A binder to the CSD domain-containing protein from Vibrio faced a mixed chemical surface: exposed aromatic rings lay among acidic and basic side chains on a set of strands and adjoining loops, so covering the rings also meant accommodating the charges. A nanobody was edited against this site, with each candidate built on and compared with the best design so far, called the current lead. All structures and effects on binding were computed, and none has been checked by experiment.

Target sequence: MSVLGKIIDLDAKHGYGFIEDESSDDKVFFHVRDMRAYASEAHINELVEFDVEADMYGCRIALNISPTVMK

Starting nanobody: QVQLVESGGGLVQAGGSLRLSCAASGFTDGIMRMAWFRRAPGKEREFVAAIFVYFEYTFYTDSVKGRFTISRDHAKNTVSLQMNSLRPEDTAVYYCAANTEFSGPPSPPEYWGQGTRVTVSA

Backbone model:
């Protein structure tokens, strides 16, 4: 199930960051390797669509991340 | 070489507080996340709290939210767990853990300390 959010933090050197989930206050972890679109690079404030999985540490993780134009 | 060393465990009465510390050394590639896990007698090791080091986002298991606070000391590459309003069910060996992996979903912790015992008496 796809979720919408905005990239709010990015450590470009280490290739990871956090997305603010539009539907909740939770931060969602992502790694740039999980971004699908080759025409898009991760940027702060980028709107994205993604799948969510929970890890064993109570952290939500974004997968299959694509840029989106929907707001 | 790479080492995580916990300290601060001990005996405390219910309602009391303890502060655990974890000192990390030998991590030349940096640390992405540090965490506390605990193992109560006869139970499996369970997640307690985690902090993503650079952004300082924190995560807690539900049973400790509002009572425990994980924090980082930037100067010493240490992480602390402030444990307030302690209960007998918090009795466990507490383990510091760390990940240096910066790819894909966060994996199980790569590095573990030897643990520090916390006993909460009624």
């Amino acid at each position: 199930m796809s979720v919408l959010g905005k990239i709010i933090d990015l450590d470009a050197k280490h290739g990871y960051g956090f997305i603010e989930d539009e539907s909740s206050d939770d931060k969602v972890f992502f790694h740039v390797r999980d971004m699908r679109a080759y025409a898009s690079e991760a940027h702060i404030n980028e709107l994205v669509e993604f799948d969510v999985e929970a890890d064993m540490y109570g952290c939500r993780i974004a997968l299959n991340i694509s840029p989106t134009v929907m707001k | 070489q790479v080492q995580l060393v916990e300290s601060g465990g001990g005996l405390v009465q219910a309602g009391g507080s303890l502060r655990l510390s974890c000192a990390a050394s030998g991590f030349t590639d940096g640390i992405m996340r540090m965490a506390w896990f605990r193992r109560a007698p006869g139970k499996e090791r369970e997640f307690v709290a985690a902090i993503f080091v650079y952004f300082e986002y924190t995560f807690y298991t539900d049973s400790v939210k509002g009572r425990f606070t994980i924090s980082r000391d930037h100067a010493k590459n240490t992480v602390s767990l402030q444990m307030n309003s302690l209960r007998p069910e918090d009795t466990a060996v507490y383990y510091c853990a760390a990940n240096t992996e910066f790819s894909g979903p966060p994996s199980p912790p790569e590095y573990w300390g030897q643990g520090t015992r916390v006993t909460v008496s009624a």

Residues are numbered sequentially along each chain, not by an antibody scheme. In the starting model, the nanobody's CDR2 loop lay over target Asp9, Tyr16, Phe18 and Phe29, while CDR3 ran past target His31 and Arg33.

The first candidate carried E101D in CDR3, where Glu101 had no steady target contact. Predicted binding was improved, and this became the current lead. Asp101 was equally detached, but binder Ser103 gained a backbone hydrogen bond to target Arg33 and binder Pro105 met target Phe29, while two other CDR3 contacts lapsed. The shorter side chain may have acted indirectly, through loop shape.

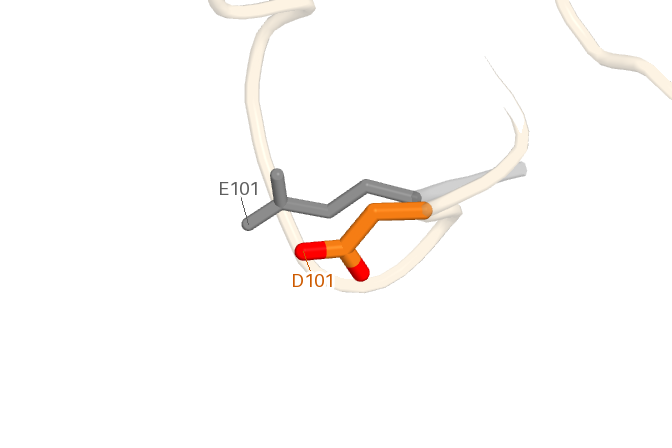
The E101D edit, with no target residue near enough to draw; close-ups show old side chains in gray, new ones in orange and target residues in blue. Dashes in these pictures mark polar contacts in a single prediction; a bond that most other predictions lack is treated as absent in the text.

Y57N in CDR2 was paired with P106M in CDR3. Binder Tyr57 had hydrogen-bonded to target Asp9 and lain against target Phe18 and Lys27, while Pro106 touched target Phe29. The modelled interaction got much weaker. No reliable binding arrangement emerged, so contacts could not explain the loss.

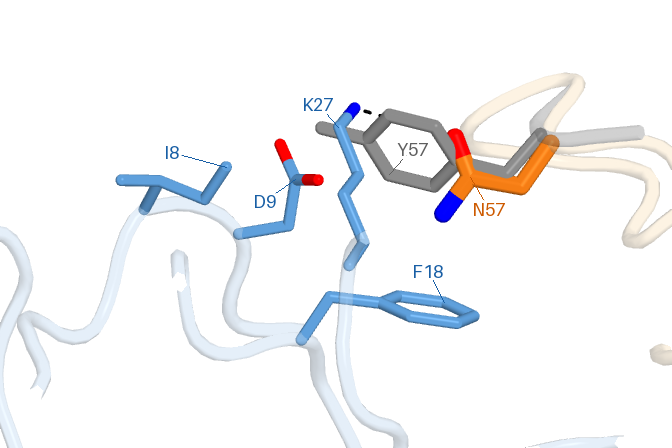
Y57N with target Ile8, Asp9, Phe18 and Lys27.

F59E replaced a CDR2 ring that rested on target Phe18. The edit was predicted to destabilize the complex. Glutamate only grazed target Lys27, Gly58 and Arg60, apparently giving up nonpolar contact without earning a salt bridge.

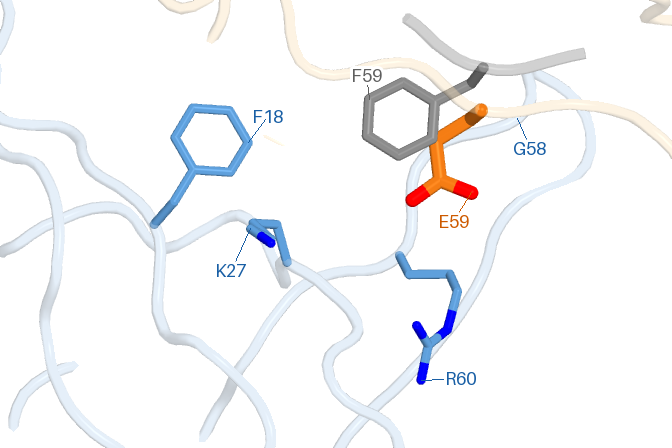
F59E with target Phe18, Lys27, Gly58 and Arg60.

Y57D changed only the binder tyrosine spanning target Asp9, Phe18 and Lys27. Predicted binding was reduced. Aspartate still touched target Phe18 and formed a salt bridge with Lys27, but repulsion from the nearby Asp9 and loss of the hydrogen bond probably outweighed this.

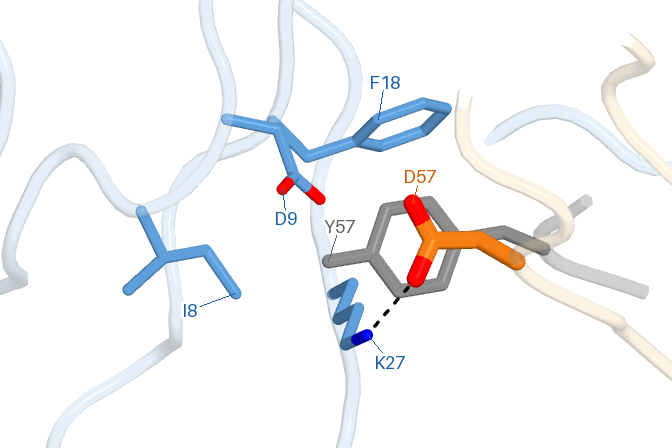
Y57D beside target Ile8, Asp9, Phe18 and Lys27.

F52V altered the CDR2 residue lying across target Phe18, Phe29 and Cys59. The modelled interaction got weaker. Valine reached only Phe18 of the three, and binder Phe102 lost its backbone hydrogen bond to target His31. The larger ring seemed to bridge these strands and help seat CDR3.

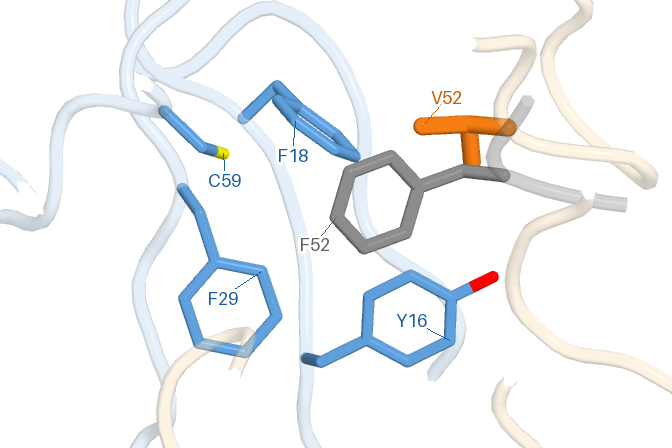
F52V with target Tyr16, Phe18, Phe29 and Cys59.

F55H and Y57E came together in CDR2. Binder Phe55 had covered target Asp9, Leu10, Asp11, Tyr16 and Phe18, beside the hydrogen bond from binder Tyr57 to target Asp9. The pair reduced predicted binding. Histidine kept those neighbours and hydrogen-bonded to target Asp9, whereas glutamate brought a like charge close to it. Repulsion would fit the Y57D result, although the histidine's share was not isolated.

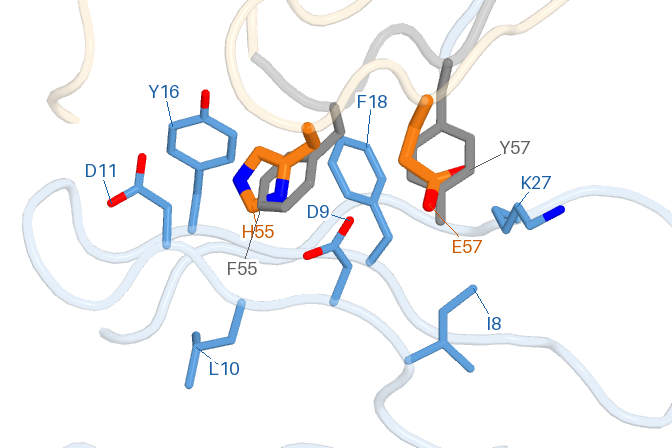
F55H and Y57E with target residues including Asp9, Asp11, Tyr16, Phe18 and Lys27.

M32V shortened a CDR1 side chain that contacted target Tyr16 and Phe29. Predicted binding was essentially unchanged, and the current lead kept methionine. Valine touched target His14 and Tyr16, while binder Phe102 took up contact with target Phe29, possibly in compensation.

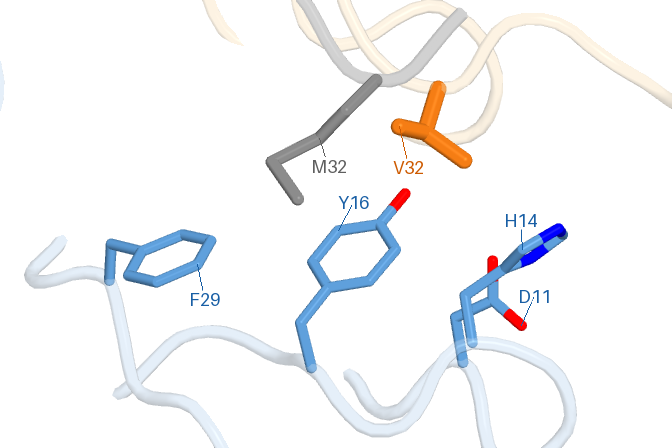
M32V with target Asp11, His14, Tyr16 and Phe29.

Y54K and Y57V replaced two CDR2 tyrosines, the first only brushing target Tyr16 and the second engaging target Asp9, Phe18 and Lys27. The modelled interaction got stronger, and both edits joined E101D in the current lead. Lys54 formed a salt bridge with target Asp11, while Val57 stayed against target Phe18 and Lys27 but lost Asp9. The new charge pair plausibly outweighed the lost hydrogen bond, though neither edit was tested alone.

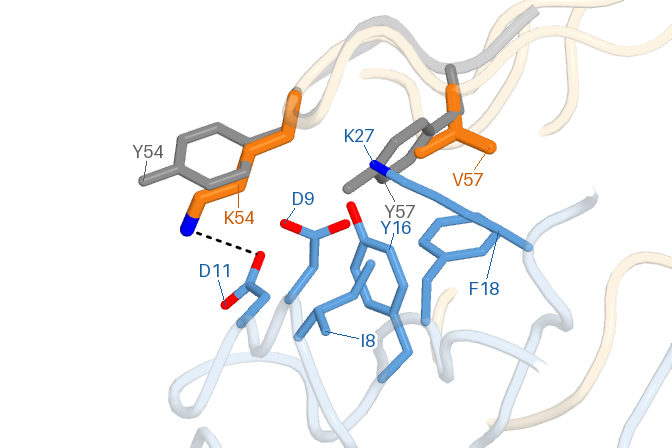
Y54K and Y57V with target residues including Asp9, Asp11, Tyr16, Phe18 and Lys27.

The next candidate combined F55N with G104E and P108N in CDR3. Phe55 had covered the target patch around Leu10 and Tyr16, Gly104 had skimmed target Phe29, His31 and Arg33, and Pro108 had leaned on target Tyr57. Predicted binding was sharply reduced. Asn55 hydrogen-bonded to target Asp9 and touched Phe18 but left the rest of the patch, and the new CDR3 residues made little contact. The salt bridge from binder Arg33 to target Asp55 also disappeared, so several losses may have contributed.

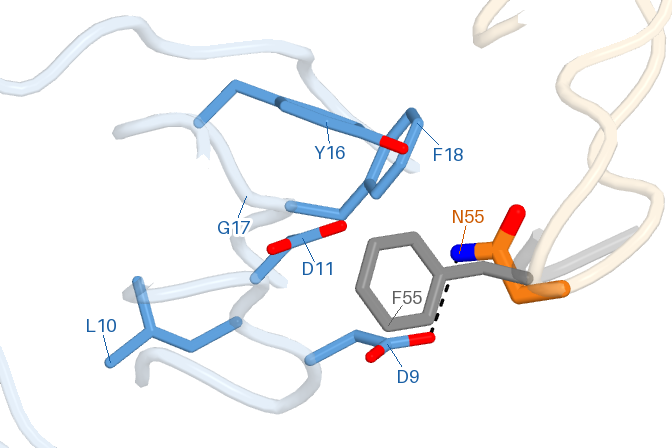
F55N with target Asp9, Leu10, Asp11, Tyr16, Gly17 and Phe18.

The reversion V57Y was accompanied by S107P and P109F in CDR3. Val57 had touched target Phe18 and Lys27, Ser107 had no steady partner, and Pro109 had met target Tyr57. Together they were predicted to stabilize the complex, and all three entered the current lead. Binder Tyr57 recovered its hydrogen bond to target Asp9, Phe109 lay against target Tyr57, and Pro107 made no lasting contact. The restored bond, ring-to-ring contact and a stiffer loop were all possible contributors.

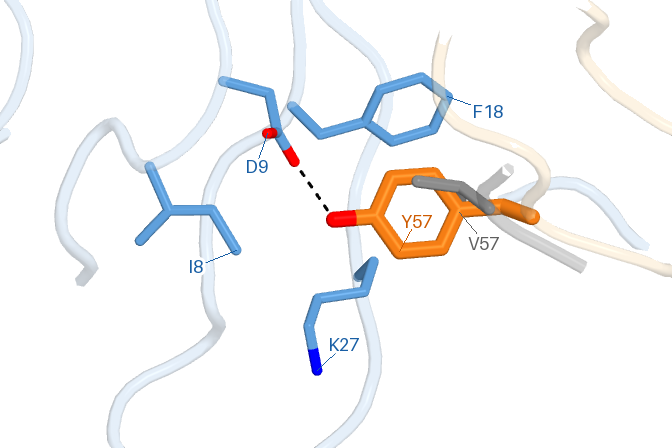
V57Y with target Ile8, Asp9, Phe18 and Lys27.

F55D, G104H and F109V were then applied. Phe55 still covered its strand patch, Gly104 now made a backbone hydrogen bond to target His31, and Phe109 contacted target Tyr57. The modelled interaction became far weaker. The nanobody shifted, with its Asp55 touching only target Phe18 and lying near the like charge of target Asp9. His104 had no steady contact, although Val109 still reached target Tyr57. Repulsion, reduced coverage and the lost backbone bond could each have mattered.

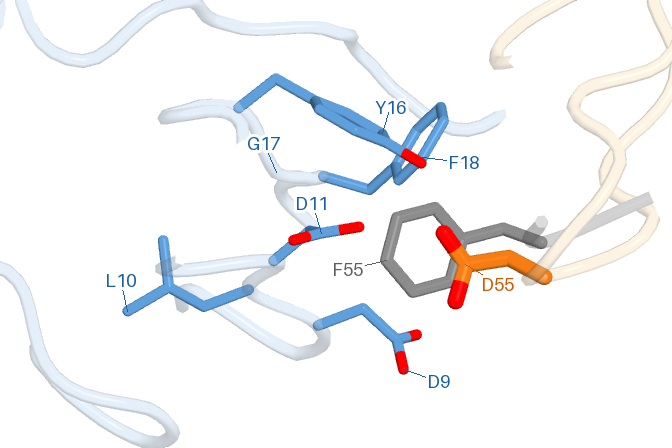
F55D beside target Asp9, Leu10, Asp11, Tyr16, Gly17 and Phe18.

F102P changed a CDR3 residue that touched target His14 and Tyr16 and made a backbone hydrogen bond to target His31. It was predicted to destabilize the complex greatly. Proline contacted target Tyr16 and His31, but that bond vanished, as did the one from binder Ser103 to target Arg33. Besides removing the aromatic ring, proline probably disturbed the backbone, since it is rigid and lacks an amide hydrogen.

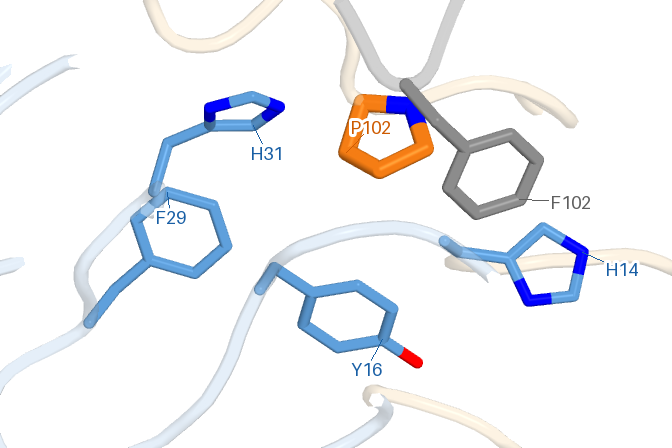
F102P with target His14, Tyr16, Phe29 and His31.

K54N and S103R replaced the lysine paired with target Asp11 and the CDR3 serine bonded to target Arg33. Predicted binding was reduced. Asn54 hydrogen-bonded to target Asp11 and Tyr16, while Arg103 scarcely reached target His31 and Arg33. The new bonds apparently did not repay the loss of both the salt bridge and the backbone bond.

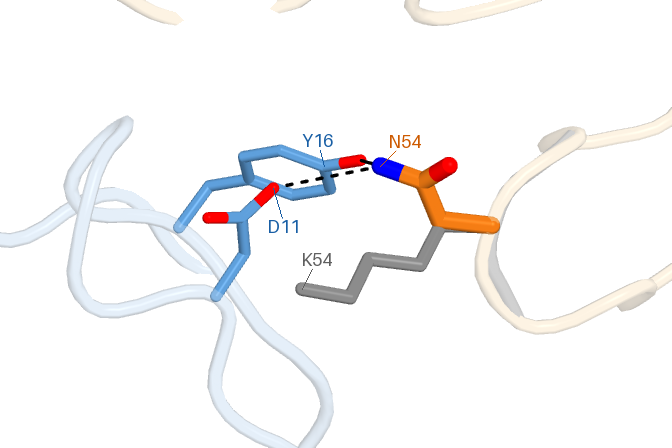
K54N with target Asp11 and Tyr16.

F102G removed the binder ring beside target His14 and Tyr16. The modelled interaction got much weaker. Glycine kept the backbone hydrogen bond to target His31, suggesting, together with F102P, that the ring itself mattered, although added flexibility may also have been costly.

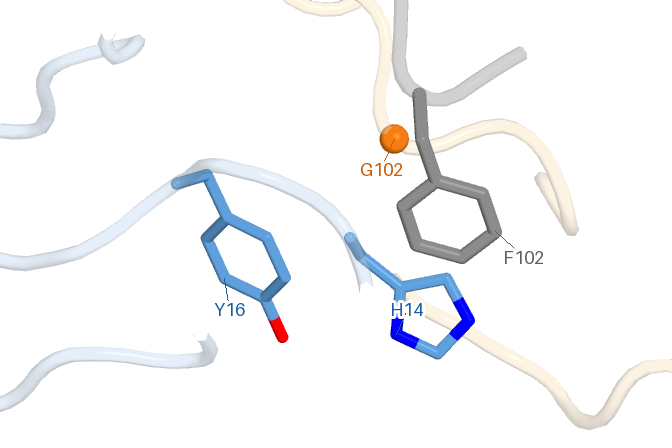
F102G with target His14 and Tyr16.

K54L, F55T and F109P changed the binder's partners for target Asp11, the patch around Leu10 and Tyr16, and target Tyr57, respectively. A large reduction in predicted binding followed. Leu54 made only glancing contact, Thr55 reached just target Phe18, and Pro109 remained on target Tyr57. The lost salt bridge and aromatic coverage were likely causes, but could not be separated.

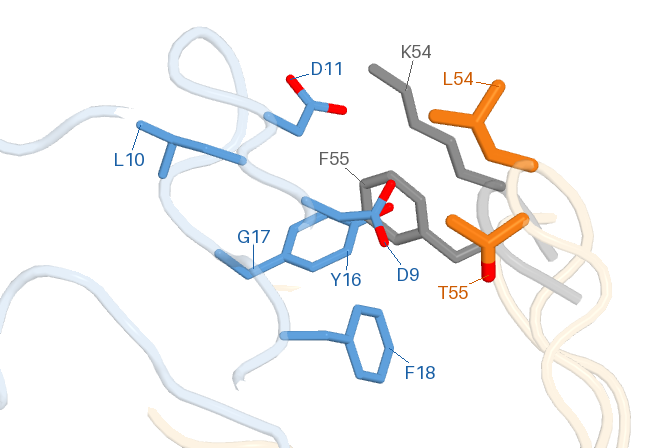
F55T and K54L with target residues including Asp9, Leu10, Asp11, Tyr16 and Phe18.

K54E and G104A altered the residues making the salt bridge to target Asp11 and a backbone bond to target His31. This candidate was predicted to destabilize the complex severely. Glu54 merely brushed target Tyr16, and Ala104 had no steady contact. An acid probably suited the neighbourhood of target Asp11 poorly, and even a methyl group may have disturbed a conformation open to glycine.

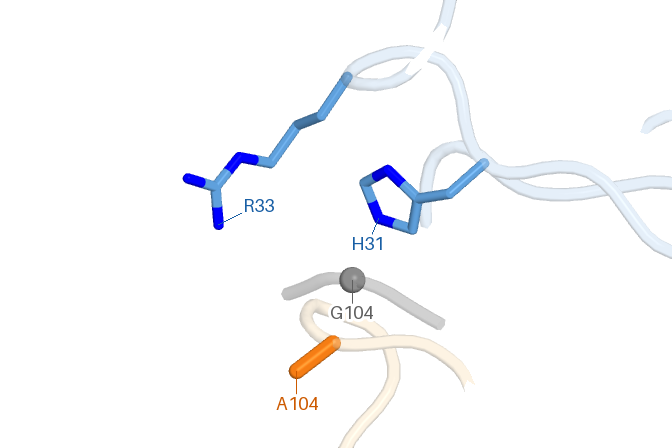
G104A with target His31 and Arg33.

The best design overall carried Y54K, E101D, S107P and P109F, with binder Tyr57 restored. Its predicted binding was greatly improved over the start, and its interface was modelled with confidence.

Final nanobody: QVQLVESGGGLVQAGGSLRLSCAASGFTDGIMRMAWFRRAPGKEREFVAAIFVKFEYTFYTDSVKGRFTISRDHAKNTVSLQMNSLRPEDTAVYYCAANTDFSGPPPPFEYWGQGTRVTVSA

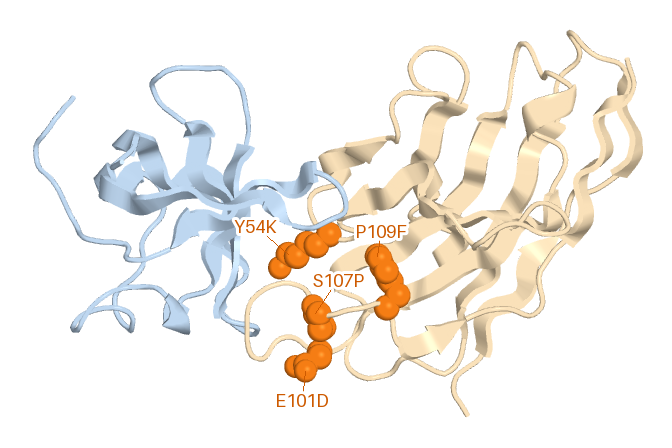
The final complex, with the target in pale blue, the binder in pale orange and side chains that differ from the start as orange spheres.

Overall, the predictions favored aromatic coverage of the target's strands, with complementary polar groups alongside. In CDR2, this meant Phe52 across target Phe18 and Phe29, Phe55 over the patch around target Leu10 and Tyr16, and Phe59 by target Cys59. Binder Tyr57 supplied a hydrogen bond to target Asp9, and Lys54 a positive charge for target Asp11. In CDR3, the models favored aspartate at 101, a ring at 102, and backbone bonds from Phe102, Ser103 and Gly104 to target His31 and Arg33. Binder Phe109 joined framework Phe37 and Phe47 around target Tyr57, while position 32 tolerated valine.

The predictions disfavored acids at binder positions 57 and 59 and loss of the rings at 52 and 102. On the less direct evidence of combined edits, they also disfavored an acid at 54, smaller polar residues at 55 and replacement of Gly104.